User: The target is the exodeoxyribonuclease VII small subunit from Flammeovirgaceae: MKEFMGKQKEKISYESALKELEEIQLALEQNEVPVDELSEKVKRANFLLEYCQDLLHKTEEDVNKILNREGK

The starting antibody Fv is: VH: QVQLQESGGGLVQPRGSLKLSCAASGFDFEDDTFNWVRQAPGKGLEWVARINIEAIDYATYYADSVRDRFTISRDDSQSMLYLQMNNLKTEDTGIYYCVRRHYENGEEYWGQGTTLTVSS VL: DIQLTQSPSSLAVSAGEKVTMNCKSSQNLSLFLGLPIYLAWYRQKPGQSPKLLIYWASFRQSGVPDRFTGSGSGTDFTLTISSVQAEDLAVYYCKQHSLRSTFGGGTKLEIK

Folding the sequences together gives this model.
């Protein structure tokens, strides 16, 4: 019996992304990341940080449009 | 093979308008952010605009020098990136590069550029 | 906006020599865990479009030779070419990629 997952984009909430970043931070500070996984953890952290920044920016833009504030 | 082809450059008078296009092939267009970067003759690089992926609701970002005059847009179904340029100034003269950046892994690819000349 | 200052503005070296060039940011680019998010290095050969060498301060783009190394954090970043080759004649740019991107002014590398 095979289970096939369709092509879907993973949606990560802002809070879930921050929690994962905190977990990566703790693992790095405690030297708990295997050397062969270090590069992937850093790449994941960079992705999550960019994702959070973009989500906050988009939310701020949406709020500014509703309130008619000038974004800068 | 990843391909990015800019088009639509040319000679335009000040205060004129022009639309640049970038046709993309050889990758999943929807997974990338896109930027326009320009280079004035004999000068360095200047970032112009960026458009994000669907997961970020296609958010757009602009340099202050082009805000309210330029509009970046994308058509994922046709794998096309656009830059609508209005109220052009002589300072907008240069080569315009289409830049693809994969959102998750951060790698980039650049097109060959298309030339815009704004002169009376 | 975040400003990037590159130094030196130009230099000339012999093939085989080690080259180091610098990029200094007006703001801290190492936001989380000292991870230098969004700092990238580009090479632009004469008459060609720019190409990405290094992203996230230290990750090499696919196909970039090992002689190119990016390092640094905070406000100070370095691109090192361990053994310069004739094909490395170019202008090198750093770029930061926060909400609004900015480029440095470039470092011109000449080969004697």
């Amino acid at each position: 019996m095979k289970e096939f997952m369709g092509k879907q984009k993973e949606k990560i909430s802002y809070e879930s992304a921050l929690k994962e970043l905190e977990e990566i931070q703790l693992a790095l500070e405690q030297n708990e990341v295997p050397v062969d996984e270090l590069s992937e953890k850093v790449k994941r952290a960079n992705f999550l940080l960019e994702y959070c920044q973009d989500l906050l920016h988009k939310t701020e833009e949406d709020v500014n449009k509703i309130l008619n504030r000038e974004g800068k | 093979q990843v391909q990015l082809q800019e088009s639509g450059g040319g000679l335009v008078q000040p205060r004129g308008s022009l639309k640049l296009s970038c046709a993309a092939s050889g990758f999943d267009f929807e997974d990338d952010t896109f930027n326009w970067v320009r280079q004035a003759p004999g000068k360095g690089l200047e970032w112009v605009a960026r458009i994000n992926i669907e997961a970020i609701d296609y958010a757009t970002y602009y340099a202050d020098s082009v805000r309210d005059r330029f509009t970046i847009s994308r058509d994922d179904s046709q794998s096309m990136l656009y830059l609508q340029m209005n109220n052009l100034k002589t300072e907008d003269t240069g080569i315009y590069y289409c830049v693809r950046r994969h959102y998750e892994n951060g790698e980039e690819y650049w097109g060959q550029g298309t030339t815009l000349t704004v002169s009376s | 906006d975040i400003q990037l200052t590159q130094s030196p503005s130009s230099l000339a070296v012999s093939a085989g020599e080690k080259v180091t060039m610098n990029c200094k940011s007006s703001q801290n680019l190492s936001l989380f865990l000292g991870l230098p998010i969004y700092l990238a290095w580009y090479r632009q050969k004469p008459g060609q479009s720019p190409k990405l060498l290094i992203y996230w301060a230290s990750f090499r783009q696919s196909g970039v030779p090992d002689r190119f190394t990016g390092s640094g954090s905070g406000t100070d970043f370095t691109l090192t070419i361990s053994s310069v080759q004739a094909e490395d004649l170019a202008v090198y740019y750093c770029k930061q990629h926060s909400l609004r991107s900015t480029f440095g002014g470039g470092t011109k590398l000449e080969i004697k």

Where do they meet?

Reply: Mainly along the target's helical stretch from Val42 to Lys58, flanked by Leu21, Gln25 and Leu28 and by loop residues Lys7 and Lys9. Numbering is sequential along each chain, not by an antibody scheme. All structures and effects come from comparing computed models, not from measurement.

User: Does heavy-chain D31E/R101D with light-chain L99F reduce predicted affinity?

Reply: Yes, it reduces it. Heavy-chain Arg101 loses its salt bridge to target Glu50, and heavy-chain Glu31 touches target Lys9 without the former bridge. Light-chain Phe99 keeps leucine's contacts. Swapping a cation for an acid near Glu50 is a plausible cause. The start remains the parent sequence, the best so far, on which each step builds.

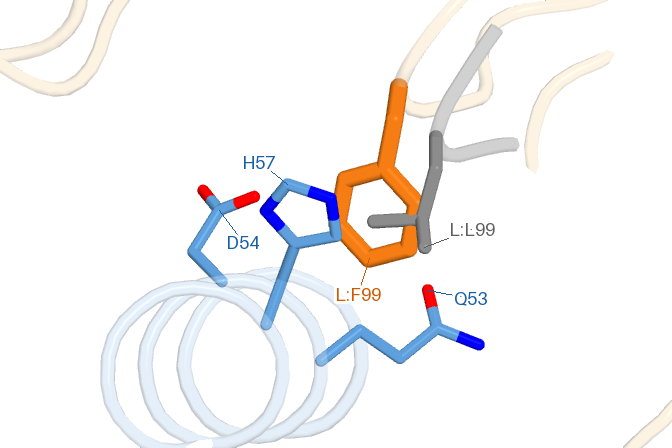
Light-chain L99F by target Gln53, Asp54 and His57, with the old side chain gray, the new orange and the target blue. Throughout, dashed lines are the polar contacts of just the one model drawn; the description keeps to bonds found in a majority of the models.

User: What is the predicted binding consequence of light-chain Y38W/L99Q?

Reply: None. Light-chain Trp38 trades a hydrogen bond to target Gln53 for broader contact reaching Leu49 and Glu50, while light-chain Gln99 bonds to that glutamine's backbone. The changes may offset each other.

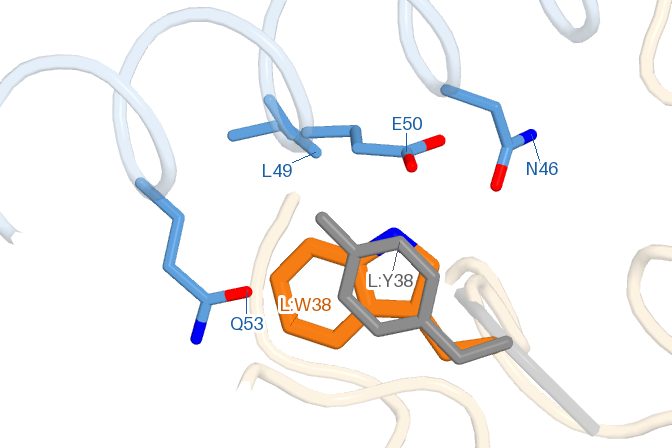
Light-chain Y38W by target Leu49, Glu50 and Gln53.

User: True or false: heavy-chain I56V/E104D with light-chain S98T/L99I weakens predicted binding.

Reply: True, it weakens it. The shorter heavy-chain Asp104 leaves target Phe47 for Phe4, and light-chain Thr98 loses a faint contact with target Gln53. Heavy-chain Val56 and light-chain Ile99 keep their partners, so similar chemistry may be hiding a poorer fit.

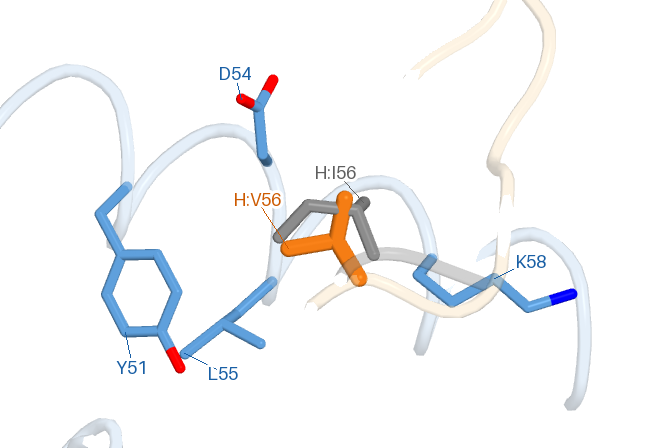
Heavy-chain I56V by target Tyr51, Asp54 and Leu55.

User: Is heavy-chain I56K with light-chain Y38L predicted to outperform the parent sequence?

Reply: No, it underperforms badly, with no reliable pose. In the parent sequence, heavy-chain Ile56 rests against target Tyr51, Asp54 and Leu55. A charge may suit that largely nonpolar patch poorly, though removing light-chain Tyr38 could contribute.

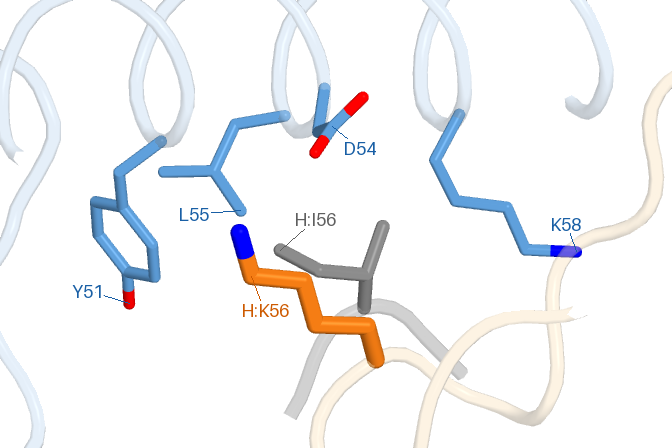
Heavy-chain I56K, overlaid on the earlier pose, by target Tyr51, Asp54 and Leu55.

User: Does light-chain L33K/Y38M lower expected affinity?

Reply: No, it leaves it about as is. Light-chain Lys33 only grazes target Gln25 and Glu29, where leucine lay against Gln25 and Leu28. Light-chain Met38 meets target Leu49 and Glu50 instead of Gln53, suggesting again that tyrosine's hydrogen bond is dispensable.

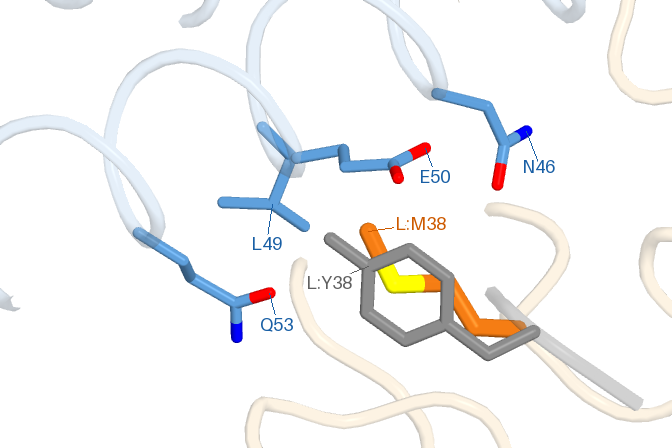
Light-chain Y38M by target Leu49, Glu50 and Gln53.

User: How would you sum up the predicted effect of heavy-chain D28W with light-chain F32Q/L33Q?

Reply: Neutral. The light-chain glutamines give up nonpolar contacts with target Leu21, Leu28 and Leu49, the pose shifts, and heavy-chain Trp28 finds no partner. The contacts don't explain why this costs so little.

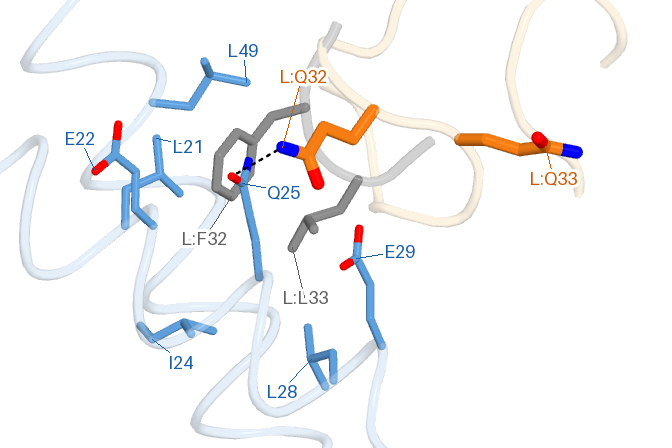
Light-chain F32Q/L33Q by target Leu21, Gln25, Leu28 and Leu49.

User: True or false: with heavy-chain D31E/D57L, modelled binding falls below the parent sequence's.

Reply: False; it holds about level. Heavy-chain Glu31 keeps the salt bridge to target Lys9 this time, and heavy-chain Leu57 lies against target Lys58 as aspartate does. That contact appears not to need an acid.

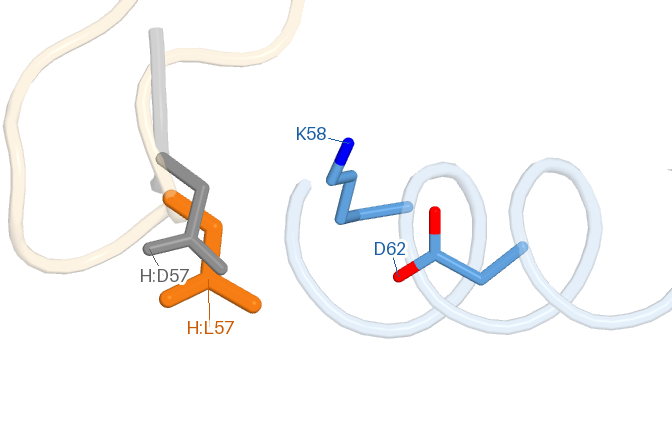
Heavy-chain D57L by target Lys58 and Asp62.

User: Does heavy-chain D57G with light-chain Y38N beat the parent sequence in predicted binding?

Reply: Yes, it outperforms it and becomes the parent sequence. Heavy-chain Gly57 hydrogen-bonds through its backbone to target Lys58, and heavy-chain Thr60 gains a backbone bond to target Glu61. Light-chain Asn38 leaves target Gln53 and merely brushes Asn46 and Glu50. Smaller residues may let CDR-H2 settle closer, but neither replacement is tested alone.

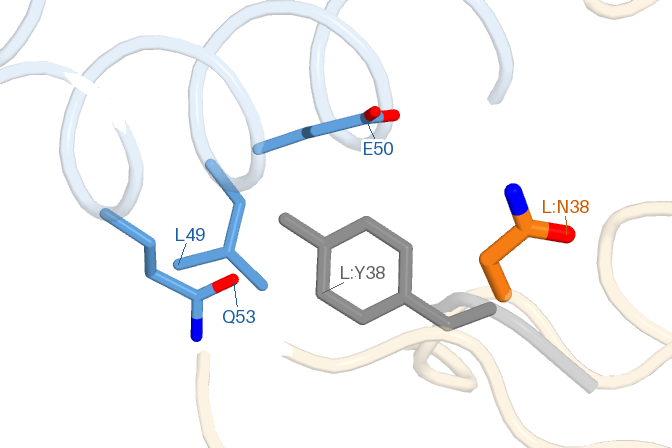
Light-chain Y38N by target Leu49, Glu50 and Gln53.

User: Does heavy-chain A59Y with light-chain N38H/F59N reduce predicted affinity?

Reply: Yes, sharply. Heavy-chain Tyr59 touches more of the target, but the backbone bonds from heavy-chain Gly57 and Thr60 disappear, perhaps because the ring crowds them. Light-chain Asn59 largely gives up phenylalanine's hold on target Ser39, Val42 and Lys43. A bond from light-chain His38 to target Gln53 doesn't compensate.

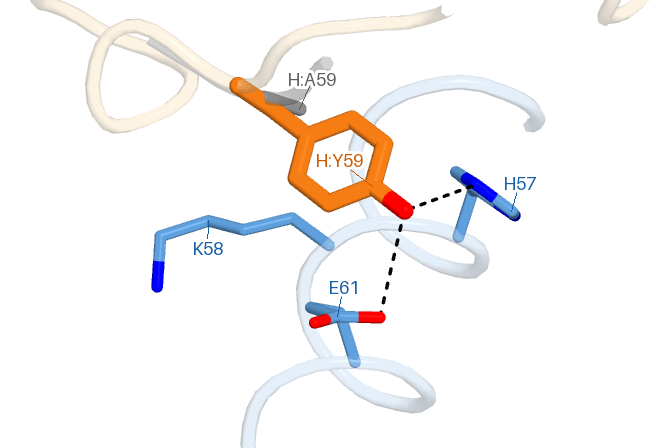
Heavy-chain A59Y by target His57, Lys58 and Glu61.

User: Briefly, what is the computed binding consequence of heavy-chain N52F/E104D with light-chain H97F?

Reply: Steep decline, with no trustworthy pose. The phenylalanines cannot make the hydrogen bonds from heavy-chain Asn52 to target Asp54 and light-chain His97 to target Glu50, possibly leaving those acids covered but unpaired. Shortening heavy-chain Glu104 may also disturb its contacts with target Arg44 and Phe47.

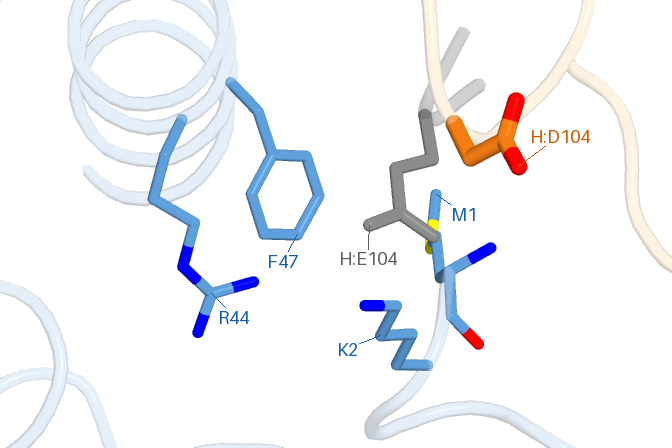
Heavy-chain E104D, overlaid on the earlier pose, by target Arg44 and Phe47.

User: True or false: heavy-chain I56L with light-chain F59H/L99Y is predicted to bind less well than the parent sequence.

Reply: True, much less well. Heavy-chain Leu56 keeps isoleucine's partners, yet nearby CDR-H2 contacts with target Lys58 and Glu61 go, hinting that side-chain shape matters. Light-chain His59 bonds to target Ser39 but loses Val42; light-chain Tyr99 bonds to target His57 but loses Gln53.

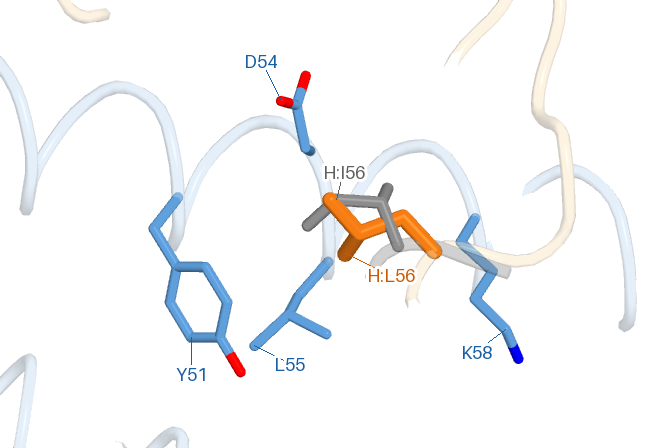
Heavy-chain I56L by target Tyr51, Asp54, Leu55 and Lys58.

User: Is heavy-chain I53R/I56T with light-chain N38Y expected to outperform the parent sequence?

Reply: No, it falls far short, and no dependable pose emerges. Heavy-chain Thr56 offers less nonpolar surface to target Tyr51 and Leu55. Heavy-chain Ile53 has no lasting target contact, so arginine might act through loop shape. The restored light-chain Tyr38 further blurs the cause.

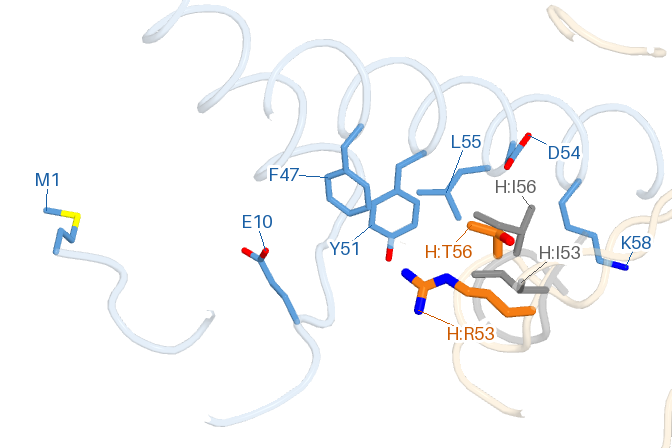
Heavy-chain I53R/I56T by target Phe47, Tyr51, Asp54 and Leu55.

User: Does light-chain L31R/L33P/P36K/I37P reduce modelled affinity?

Reply: No, it raises it, giving a new parent sequence. In CDR-L1, Pro33 and Lys36 make backbone hydrogen bonds to target Gln25 and Asn46, respectively, and the lysine also lies against target Val42. The unchanged light-chain Leu35 gains target Gln25, Ala45 and Leu49, while light-chain Arg31 and Pro37 touch little. Relocating prolines, which restrict the backbone, probably reshapes the loop.

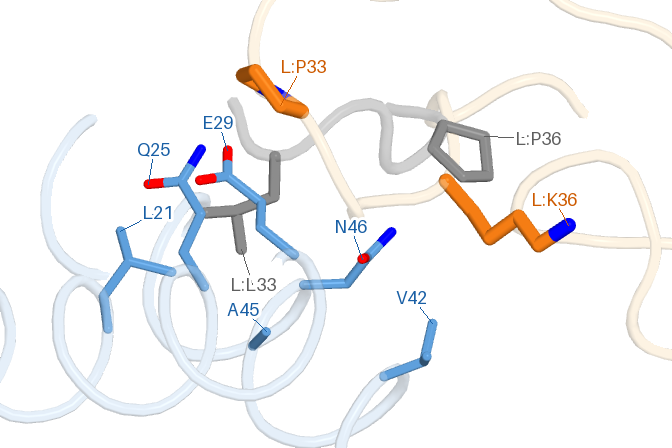
Light-chain L33P/P36K by target Gln25, Glu29, Val42 and Asn46.

User: What change in binding is predicted for heavy-chain D28T/E30S with light-chain L35I?

Reply: None. Neither heavy-chain position holds the target before or after. Light-chain Ile35 keeps target Ala45 and Leu49 and trades Gln25 for Asn46, so either branched nonpolar residue seems to fit.

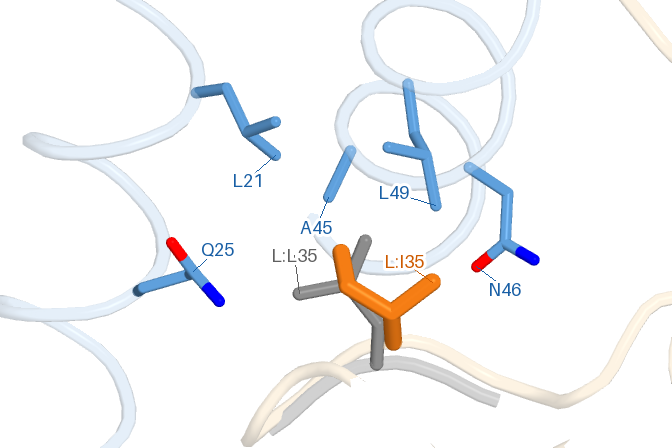
Light-chain L35I by target Gln25, Ala45, Asn46 and Leu49.

User: True or false: heavy-chain H102D with light-chain G34F/A57N lowers predicted binding.

Reply: False; it improves it and becomes the parent sequence. Where glycine hardly reaches the target, light-chain Phe34 covers target Leu21, Gln25 and Leu28. Light-chain Tyr55 gains a hydrogen bond to target Lys43, though light-chain Pro33 loses its contacts. The ring on that nonpolar patch is the likeliest cause, but the other replacements could act indirectly.

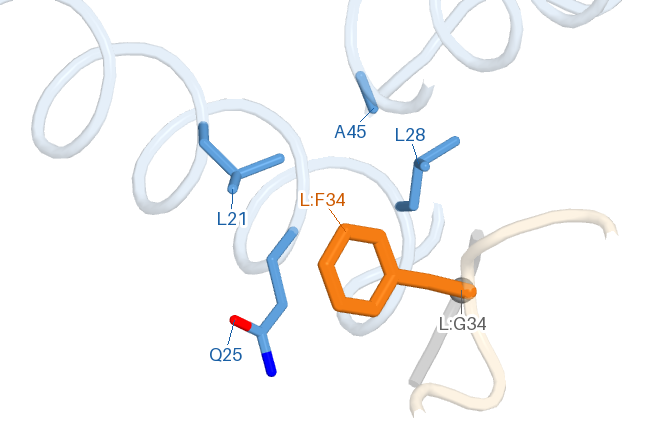
Light-chain G34F by target Leu21, Gln25 and Leu28.

User: Does heavy-chain G57D/N105S with light-chain K36I outperform the parent sequence in the predictions?

Reply: No, it underperforms. Heavy-chain Asp57 sits near target Asp62, a likely repulsion, and heavy-chain Ser105 loses a faint contact with target Lys43. Light-chain Ile36 keeps lysine's contacts, but other light-chain residues slip from target Leu21, Ser39 and Ala45.

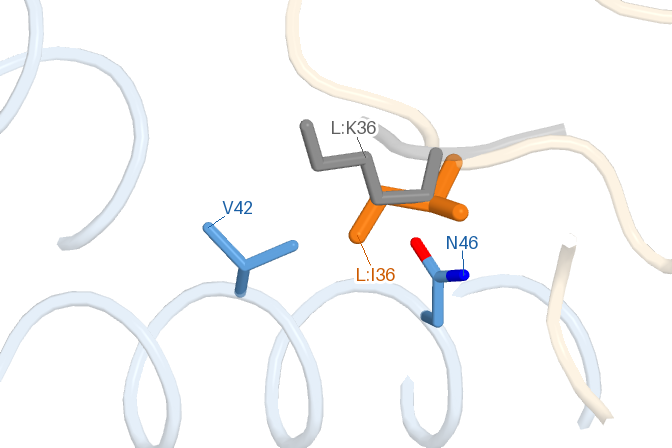
Light-chain K36I by target Val42 and Asn46.

User: Does heavy-chain Y103I with light-chain L35R reduce expected affinity?

Reply: Yes, greatly. Heavy-chain Tyr103 spans target Phe47, Glu50 and Tyr51 and hydrogen-bonds to Asp54; isoleucine keeps only Phe47. Light-chain Arg35 abandons target Ala45, Asn46 and Leu49, a surface probably too nonpolar for its charge. Either loss could dominate.

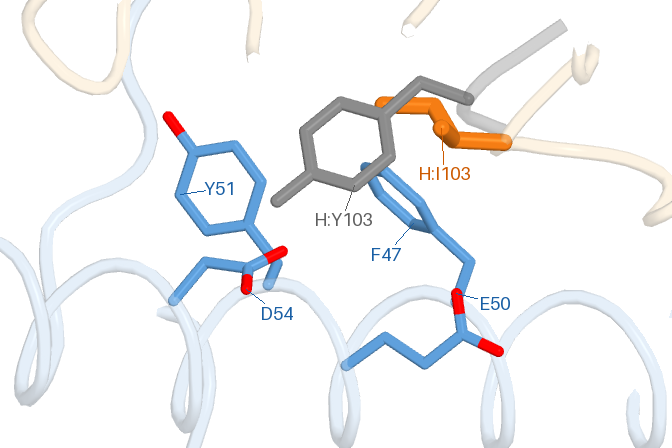
Heavy-chain Y103I by target Phe47, Glu50, Tyr51 and Asp54.

User: What is the predicted effect on binding of heavy-chain D31E with light-chain Y55F?

Reply: None. Heavy-chain position 31 only skims target Lys9 with either acid. Light-chain Phe55 loses the hydrogen bond to target Lys43 but stays against it, suggesting the hydroxyl is optional.

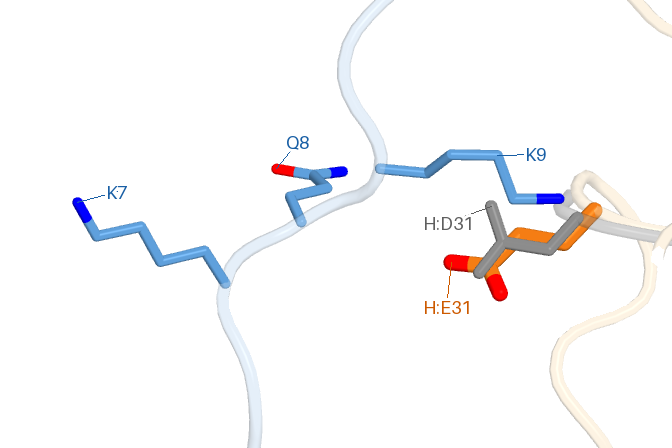
Heavy-chain D31E by target Lys7, Gln8 and Lys9.

User: Which design comes out best overall?

Reply: The one carrying heavy-chain D57G/H102D and light-chain L31R/L33P/G34F/P36K/I37P/Y38N/A57N. It is predicted to bind far better than the start, with a confidently modelled interface.

Its sequence is: VH: QVQLQESGGGLVQPRGSLKLSCAASGFDFEDDTFNWVRQAPGKGLEWVARINIEAIGYATYYADSVRDRFTISRDDSQSMLYLQMNNLKTEDTGIYYCVRRDYENGEEYWGQGTTLTVSS VL: DIQLTQSPSSLAVSAGEKVTMNCKSSQNLSRFPFLKPNLAWYRQKPGQSPKLLIYWNSFRQSGVPDRFTGSGSGTDFTLTISSVQAEDLAVYYCKQHSLRSTFGGGTKLEIK

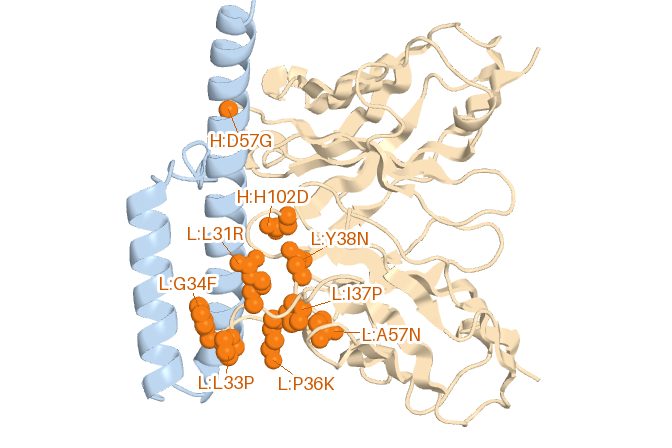
The final complex, with the target pale blue, the binder pale orange and side chains differing from the start as orange spheres.

User: What does this target want from a binder?

Reply: The predictions favor polar partners for target Glu50 and Asp54, surrounded by nonpolar contact. Heavy-chain Arg101 and light-chain His97 pair with the first acid, and heavy-chain Asn52, Tyr61 and Tyr103 with the second. Heavy-chain Tyr103 and Glu104 also cover target Phe47, and heavy-chain Ile56 fits target Tyr51 and Leu55. Small residues at heavy-chain 57 and 59 seem to let the backbone approach target His57 and Lys58.

On the light chain, they favor Phe34 against target Leu21 and Leu28, leucine or isoleucine at 35 against target Ala45 and Leu49, and a backbone bond from position 36 to target Asn46. Aromatic rings at light-chain 55, 56 and 59 lie around target Lys43, and light-chain Leu99 meets target His57.

They argue against removing the acids' partners, replacing heavy-chain Ile56, shortening heavy-chain Glu104, or introducing an acid at heavy-chain 57, bulk at heavy-chain 59 or a charge at light-chain 35. Each lesson is an inference, since every step combines replacements.